The binder covered a surface of the Bacteroidota UPF0102 protein SAMN05660236_3067 where a helix lay beside a strand, presenting a small hydrophobic patch bordered by polar and charged side chains. All structures and binding outcomes described here were computed rather than measured.

The target sequence was: MLTKYDHVVDKITIGKKGEQLAANFLMKKGFEIVMRNYRFKHAEIDLIIRRDDWLIFVEVKARSSTDFGEPEEFVDARKVNKMYEAAEEYIYATDWQGHIRFDIVSVKLGGEPVIEIFEDAIN

The starting binder, a 117-residue nanobody numbered sequentially along its chain, was: QWQLVESGGGLVQAGGSLRLSCTASGFTLSGNSVGWYRQTAGNEREWVAFIDEEDSLDYADSVKGRFTISRDNAKNTVYLQMNSLKPEDTAVYYCAAYSFSEDRQSWGQGTPVTVSS

Predicted starting complex, target first:
């Protein structure tokens, strides 16, 4: 399978599978999936999850086993600022009074998936 | 309106068995991820068993070999068969379903299970 179209489709499929695996993993950890793909202005938050007094805004980083680099490495400052703005809107709209956190969930696909939570990893 | 209703809880002697049911109305459970959870008073909710949208199964270590999750799409129901019950299995049991296509999660109301020694 040798075309650019096939490569693009593979990346979209990897991203979708990664989000599904991340959501299932978080559900097993006892989190409620409150919202997926929340959008506000120019920001998208991949997952908003809740457990007890914690509301957590999650960026999902998925890659195949053949991809390079560490998925938790980078969310640039402009994206961080937009994510904070979107999170602030969600907090006010729902009148959330508890703790909040911004996490990365890394998903390495291939064979048996490897899923890791990096707490407070978005600055 | 999406609803999940658990049933099958009750009082049982240690070593006994119960079968919990989680039945959906307003949506179909096929293609959903479904989990069973339990909670005792004053403690955090604990994950017990999981069936994903492709029927891949997983269990908490504390219940492996004793509990079995299964899906019956014709009845729009997910079951939790609980064998060799112990007093520490006493809890309120909840099911939850999540649809990736509808981007929606639902919880049941809970069904209490008491295992007496």
């Amino acid at each position: 399978m040798l075309t650019k179209y096939d490569h693009v489709v593979d990346k979209i499929t990897i991203g979708k599978k990664g989000e599904q695996l991340a959501a299932n993993f978080l559900m097993k950890k006892g989190f409620e999936i409150v919202m997926r793909n929340y959008r506000f202005k120019h920001a998208e938050i991949d997952l908003i999850i809740r457990r007890d007094d914690w509301l957590i805004f999650v960026e999902v980083k998925a890659r195949s086993s053949t991809d390079f680099g560490e998925p938790e490495e980078f969310v640039d400052a402009r994206k961080v600022n937009k994510m904070y703005e979107a999170a602030e809107e969600y907090i006010y709209a729902t009148d959330w009074q508890g703790h909040i956190r911004f996490d990365i969930v890394s998903v390495k696909l291939g064979g048996e998936p490897v899923i890791e939570i990096f707490e407070d990893a978005i600055n | 309106q999406w609803q999940l209703v658990e049933s099958g809880g009750g009082l049982v002697q240690a070593g006994g068995s119960l079968r919990l049911s989680c039945t959906a109305s307003g949506f179909t459970l096929s293609g959903n991820s479904v989990g069973w959870y339990r909670q005792t008073a004053g403690n955090e909710r604990e994950w017990v068993a999981f069936i994903d949208e492709e029927d891949s199964l997983d269990y908490a270590d504390s219940v492996k070999g004793r509990f079995t999750i299964s899906r019956d799409n014709a009845k729009n129901t997910v079951y939790l068969q609980m064998n060799s019950l112990k007093p520490e299995d006493t809890a309120v049991y909840y099911c939850a379903a999540y649809s990736f296509s509808e981007d929606r999660q639902s919880w049941g109301q809970g069904t209490p299970v008491t295992v007496s020694s």

Each round applied one or more swaps to the template, the best design up to that point.

Round 1 combined F50T and D103Y. In the binder, Phe50 of CDR2 rested on target Asn24, Met27 and Lys28, while Asp103 of CDR3 formed a salt bridge with target Arg36. If tested, the variant was expected to fall far behind the template. No reliable pose emerged, and the loss of either the ring or the charge could have been responsible.

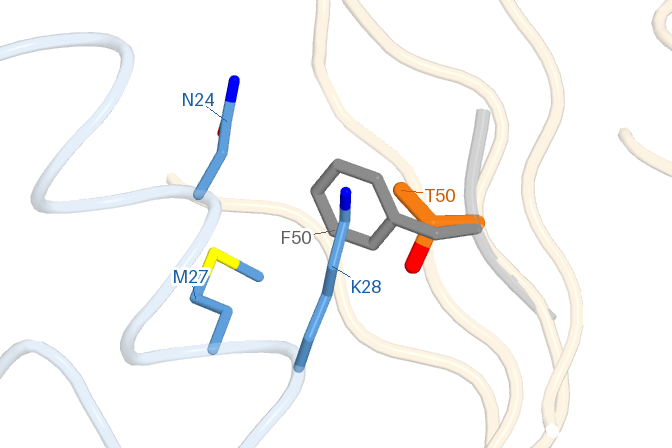
F50T is overlaid on the template pose, with the old side chain gray, the new one orange and target Asn24, Met27 and Lys28 blue. Here and below, any dashes link polar atoms that lie close in one sampled model; only those that persist from model to model count as bonds in the text.

Round 2 made E53D, shortening a CDR2 side chain that hydrogen-bonded to target Gln20 and Asn24. This swap in the binder weakened predicted binding. The complex could not be placed with confidence, but since the charge was preserved, reach probably mattered.

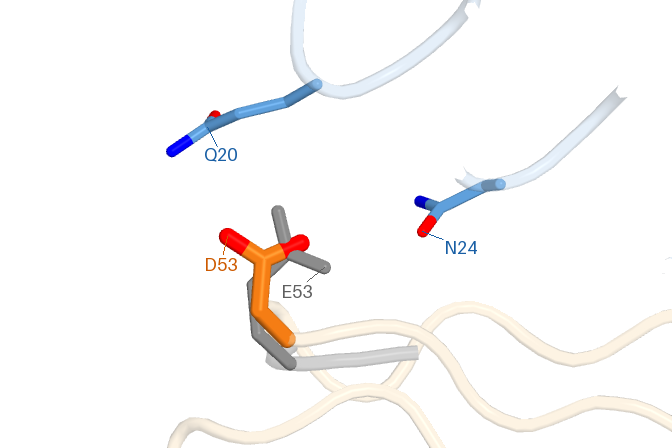
E53D is shown beside target Gln20 and Asn24.

Round 3 made F100Y, adding a hydroxyl to a CDR3 ring that lay against target Gln20, Ala23, Asn24 and Arg36. What the swap did was boost predicted binding, and the variant became the template. Tyr100 packed against target Glu19, Gln20 and Arg36 and hydrogen-bonded to Glu19, while the backbones of binder residues 100 and 101 bonded to Arg36. These gains apparently outweighed the loss of Arg36's salt bridge to binder Asp103 and its hydrogen bond to binder Tyr98.

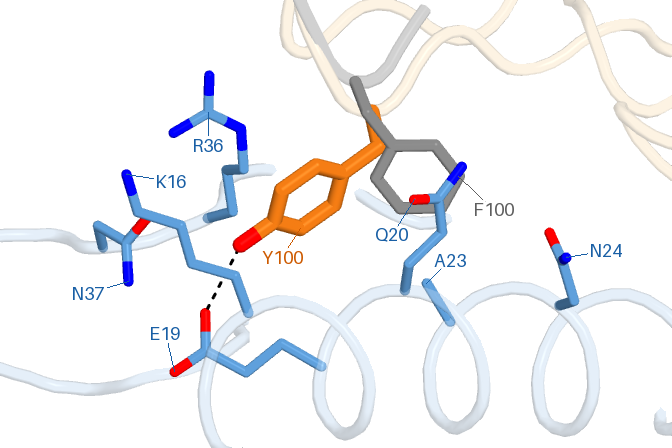
F100Y is shown among target residues including Glu19, Gln20 and Arg36.

Round 4 combined S33D, Y100W and D103E. Binder Ser33 in CDR1 hydrogen-bonded to target Asn24, Tyr100 to target Glu19, and Asp103 to the backbone of target Arg36. The predicted outcome was a large loss of binding, with no dependable pose. Added bulk in CDR3 or a new charge beside the helix might have disturbed the fit.

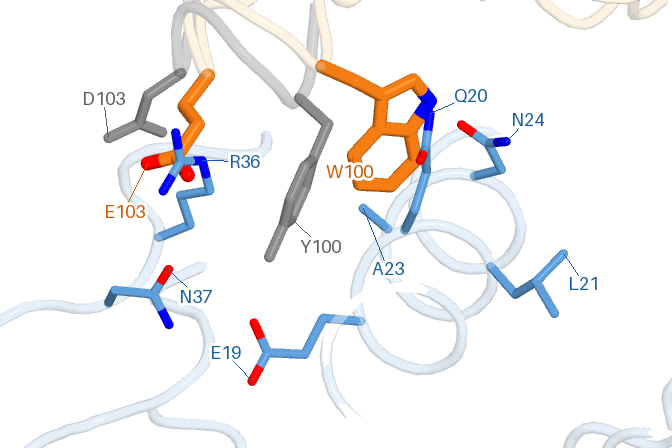
Y100W and D103E are overlaid on the template pose near target Glu19, Gln20 and Arg36.

Round 5 joined F50L, Y100F and D103I, altering the binder's ring over target Met27, its hydroxyl near target Glu19 and its acid against target Met35 and Arg36. In a test, this design would be expected to trail the template badly. Its placement was uncertain, and no single swap could be blamed.

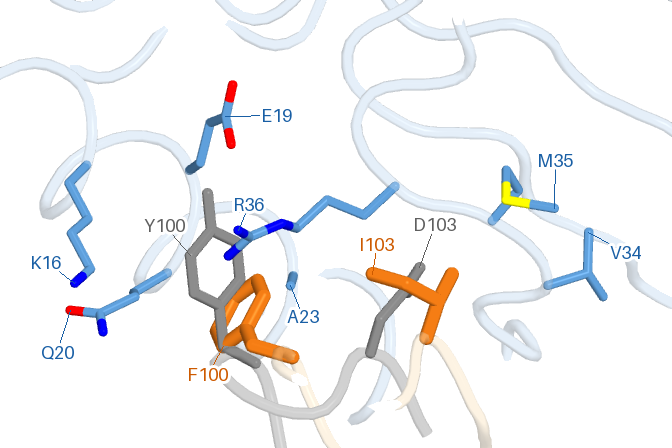
Y100F and D103I appear with target Glu19, Gln20, Met35 and Arg36.

Round 6 combined E53D, Y100F and Q105M. Binder Glu53 bonded to target Gln20 and Asn24, and Tyr100 to target Glu19, while Gln105 in CDR3 lay on target Glu32 and Ile33 and bonded to the latter's backbone. Together these swaps strengthened modelled binding, and all were carried forward. Met105 gave up the backbone bond but extended its packing to target Met27. Asp53 kept its predecessor's hydrogen bonds, and Phe100 lost the one to Glu19. Elsewhere, binder Asp58 gained packing on target Lys28, Tyr37 lost its packing on Met27, and Ser101 lost its bond to target Arg36. Because Asp53 and Phe100 had each been the poorer choice in isolation, methionine on the hydrophobic patch was the likeliest benefit, although it was not tried alone.

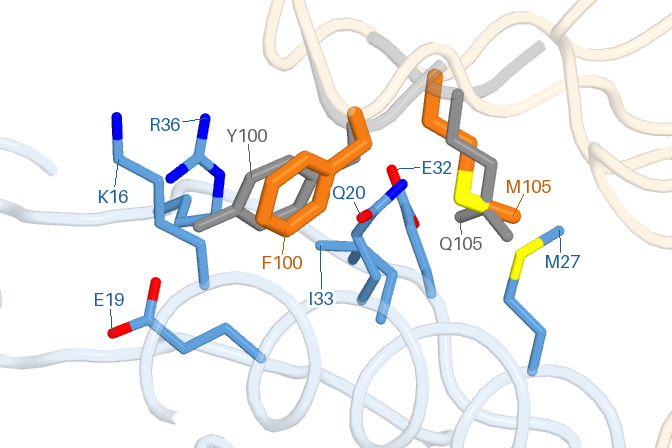
Y100F and Q105M appear with target Glu19, Met27, Glu32, Ile33 and Arg36.

Round 7 introduced D53N, D58I and F100L. Binder Asp53 bonded to target Gln20 and Asn24, Asp58 formed a salt bridge with target Lys28, and Phe100 lay against target Glu19, Gln20 and Arg36. Their effect was to reduce predicted binding sharply. No trustworthy pose remained, plausibly because a charge pair and a broad aromatic face had both been removed.

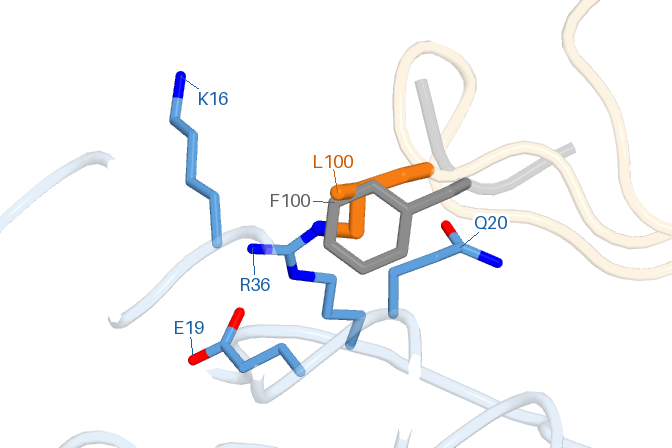
F100L is shown with target Lys16, Glu19, Gln20 and Arg36.

Round 8 combined D53T, Y98R and M105G. Besides Asp53's bonds to the target helix, this involved binder Tyr98 and Met105, which both covered target Met27 and Ile33. The computed outcome was a severe loss of binding. The pose was unresolved, but a charged arginine and a glycine seemed poor cover for a nonpolar patch.

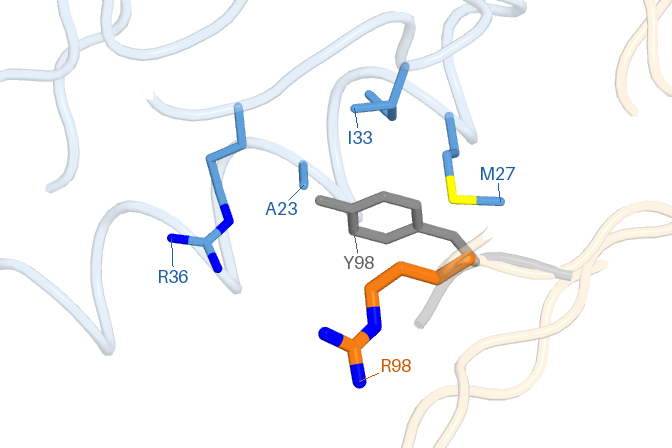
Y98R is overlaid on the template pose near target Ala23, Met27, Ile33 and Arg36.

Round 9 paired D53E with S56N in CDR2. Binder Asp53 bonded to target Gln20 and Asn24, whereas Ser56 made no stable contact. If tested, the pair was expected to come out ahead, and it became the template. Glu53 retained the hydrogen bonds and added packing against Gln20, while Asn56 found no steady partner and binder Tyr98 lost contact with target Ala23. The longer acid probably fitted better, as round 2 had suggested, though Asn56 might also have contributed.

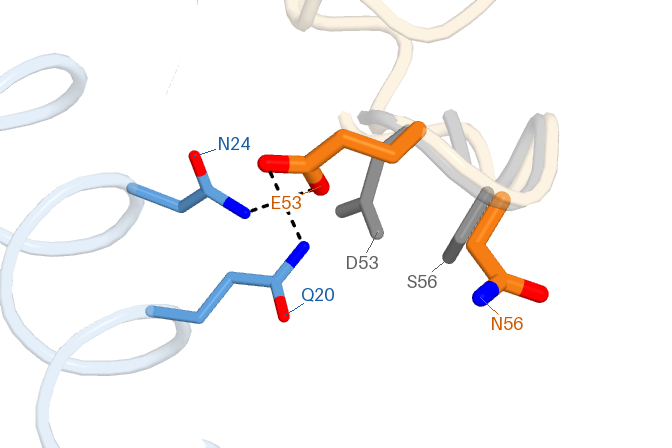
D53E and S56N are shown with target Gln20 and Asn24.

Round 10 made S33T, F50Y and S101R. Binder Ser33 bonded to target Asn24, Phe50 lay over target Asn24, Met27 and Lys28, and Ser101 only grazed target Arg36. These swaps greatly weakened predicted binding and left no convincing pose. Each enlarged a side chain, so crowding was a possible cause.

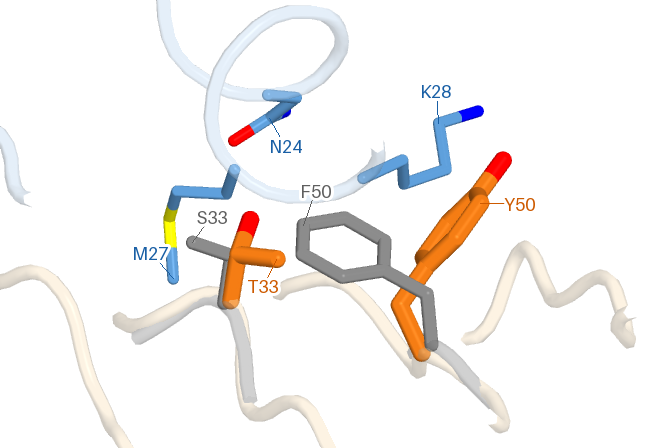
F50Y and S33T are overlaid on the template pose near target Asn24, Met27 and Lys28.

Round 11 paired S101T with D103N. Binder Ser101 brushed target Arg36, while Asp103 rested on target Met35 and Arg36 and bonded to the arginine's backbone. What the pair did was reduce modelled binding. Thr101 had no stable contact, Asn103 still engaged Arg36 but left Met35, and binder Glu53 lost its bond to target Gln20. Small changes in CDR3 may therefore have shifted the wider interface.

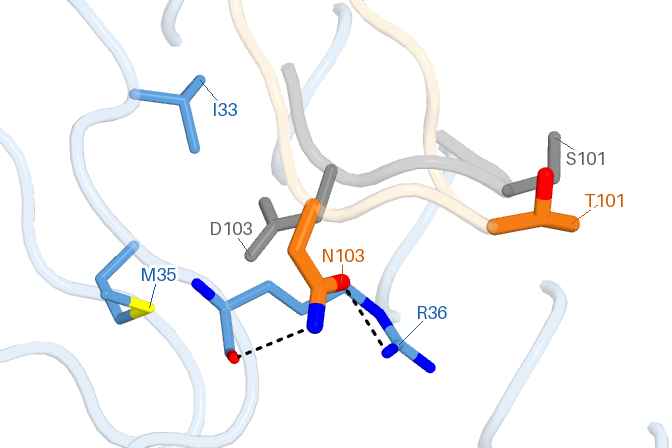
D103N and S101T appear with target Ile33, Met35 and Arg36.

Round 12 paired E53D with S101T, changing the binder's acid at target Gln20 and Asn24 and its serine near target Arg36. The predicted outcome was a large loss of binding. Asp53 reached only Asn24, Thr101 made no lasting contact, and binder Asp103 slipped off target Met35. The loss of Gln20 again suggested that length mattered at position 53, although threonine could have shared the cost.

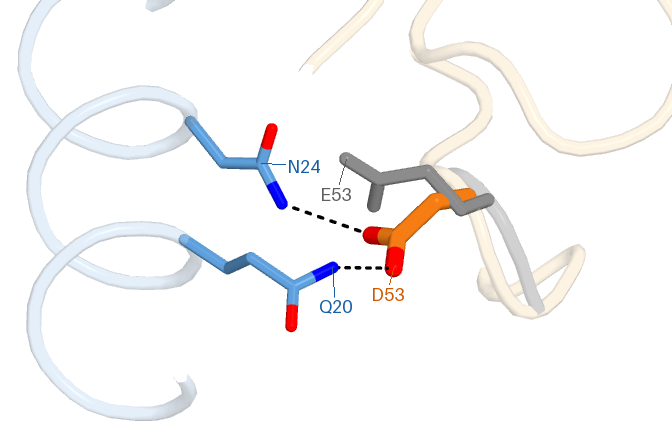
E53D is drawn with target Gln20 and Asn24.

Round 13 combined D58W and M105I. Binder Asp58 paired with target Lys28, and Met105 spanned target Met27, Glu32 and Ile33. The variant was expected to finish far behind the template if tested. Without a credible pose, the missing salt bridge and the branched shape of isoleucine both remained possible explanations.

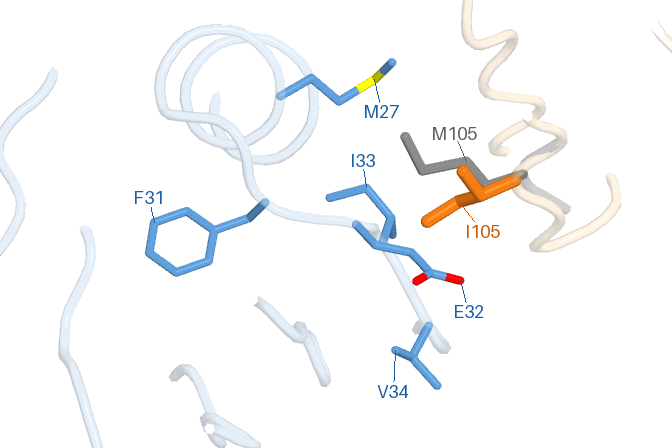
M105I is overlaid on the template pose near target Met27, Glu32 and Ile33.

Round 14 combined E53T and A96V. Binder Glu53 engaged target Gln20 and Asn24, while Ala96 in CDR3 scarcely reached target Met27. These swaps weakened computed binding considerably, leaving the pose in doubt. Threonine probably lacked the reach and charge of glutamate, and valine may have crowded Met27.

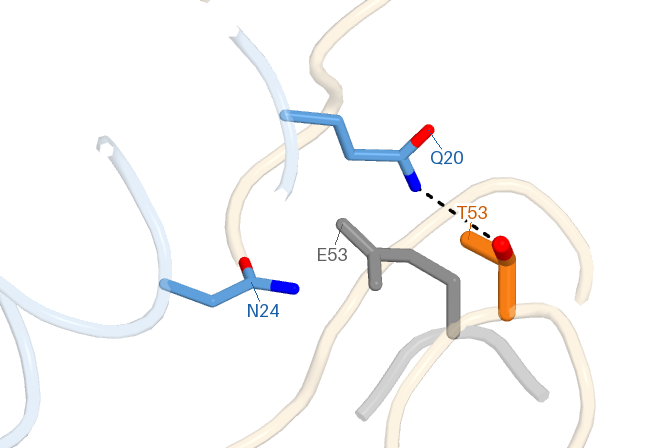
E53T is shown beside target Gln20 and Asn24.

Round 15 made D103N alone, neutralizing the binder's acid against target Met35 and Arg36. What this did, essentially, was leave predicted binding as it was, and the template was retained. Asn103 kept the packing and backbone bond with Arg36 but not the Met35 contact. Binder Tyr98 regained target Ala23, and Glu53 lost its packing on target Gln20. The charge thus seemed dispensable, pointing to S101T as the likelier liability in round 11, for reasons the contacts did not make clear.

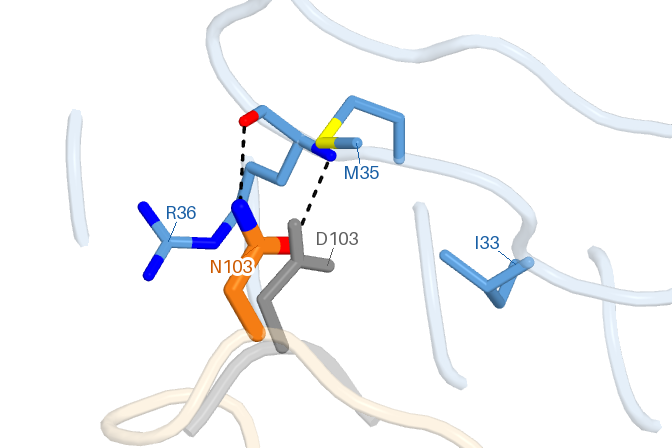
D103N is shown with target Ile33, Met35 and Arg36.

Round 16 introduced D52T, F100S and M105N. Binder Asp52 lightly touched target Asn24, Phe100 lay against target Glu19, Gln20 and Arg36, and Met105 covered target Met27, Glu32 and Ile33. The modelled outcome was a steep loss of binding, with no settled pose. Smaller polar residues presumably could not replace the packing of phenylalanine and methionine.

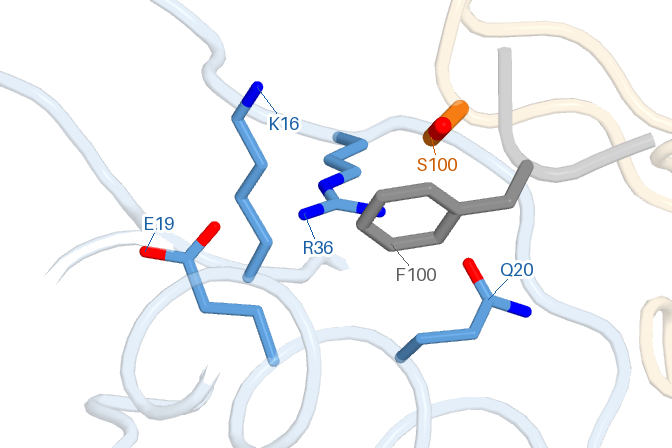
F100S appears with target Lys16, Glu19, Gln20 and Arg36.

Round 17 made M105L, exchanging one hydrophobic side chain for another over target Met27, Glu32 and Ile33. If tested, it was expected to fall far short of the template. No pose could be trusted, but hydrophobicity alone appeared insufficient, and the site probably suited a long, flexible chain, a feature shared by methionine and the original glutamine.

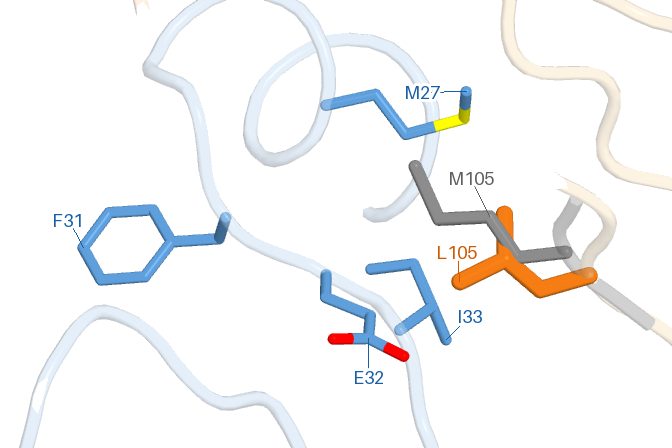
M105L is shown with target Met27, Phe31, Glu32 and Ile33.

The best design was that of round 9, which differed from the start only by S56N and Q105M. It was predicted to bind far better than the starting nanobody, with moderate confidence in its interface.

Its sequence was: QWQLVESGGGLVQAGGSLRLSCTASGFTLSGNSVGWYRQTAGNEREWVAFIDEEDNLDYADSVKGRFTISRDNAKNTVYLQMNSLKPEDTAVYYCAAYSFSEDRMSWGQGTPVTVSS

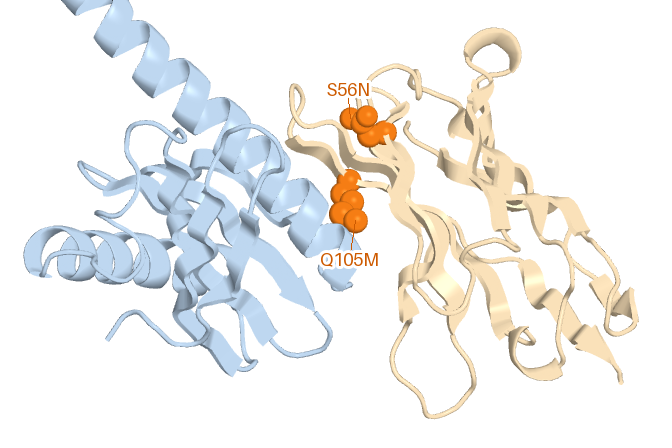
The whole final complex is shown with the target pale blue, the binder pale orange and the side chains changed by S56N and Q105M as orange spheres.

Overall, the predictions favored a binder that covered target Met27 and Ile33 with Tyr98 and a flexible Met105, and laid Trp47 and Phe50 against the helix around target Lys28. Position 100 called for an aromatic ring against target Glu19, Gln20 and Arg36, with tyrosine ahead in the direct comparison but never tried alongside Met105. Around this core, the preferred design placed a full-length Glu53 at target Gln20 and Asn24, a small Ser33 at Asn24, and Tyr37 at the backbone of Met27, while its Glu54 and Asp58 paired with target Lys17 and Lys28. Position 103 accepted aspartate or asparagine. The predictions disfavored a shorter side chain at 53 and leucine at 105. Less certainly, because those swaps came in groups, they also argued against threonine at 101, removing the acid at 58, replacing Phe50, and giving up the rings at 98 or 100.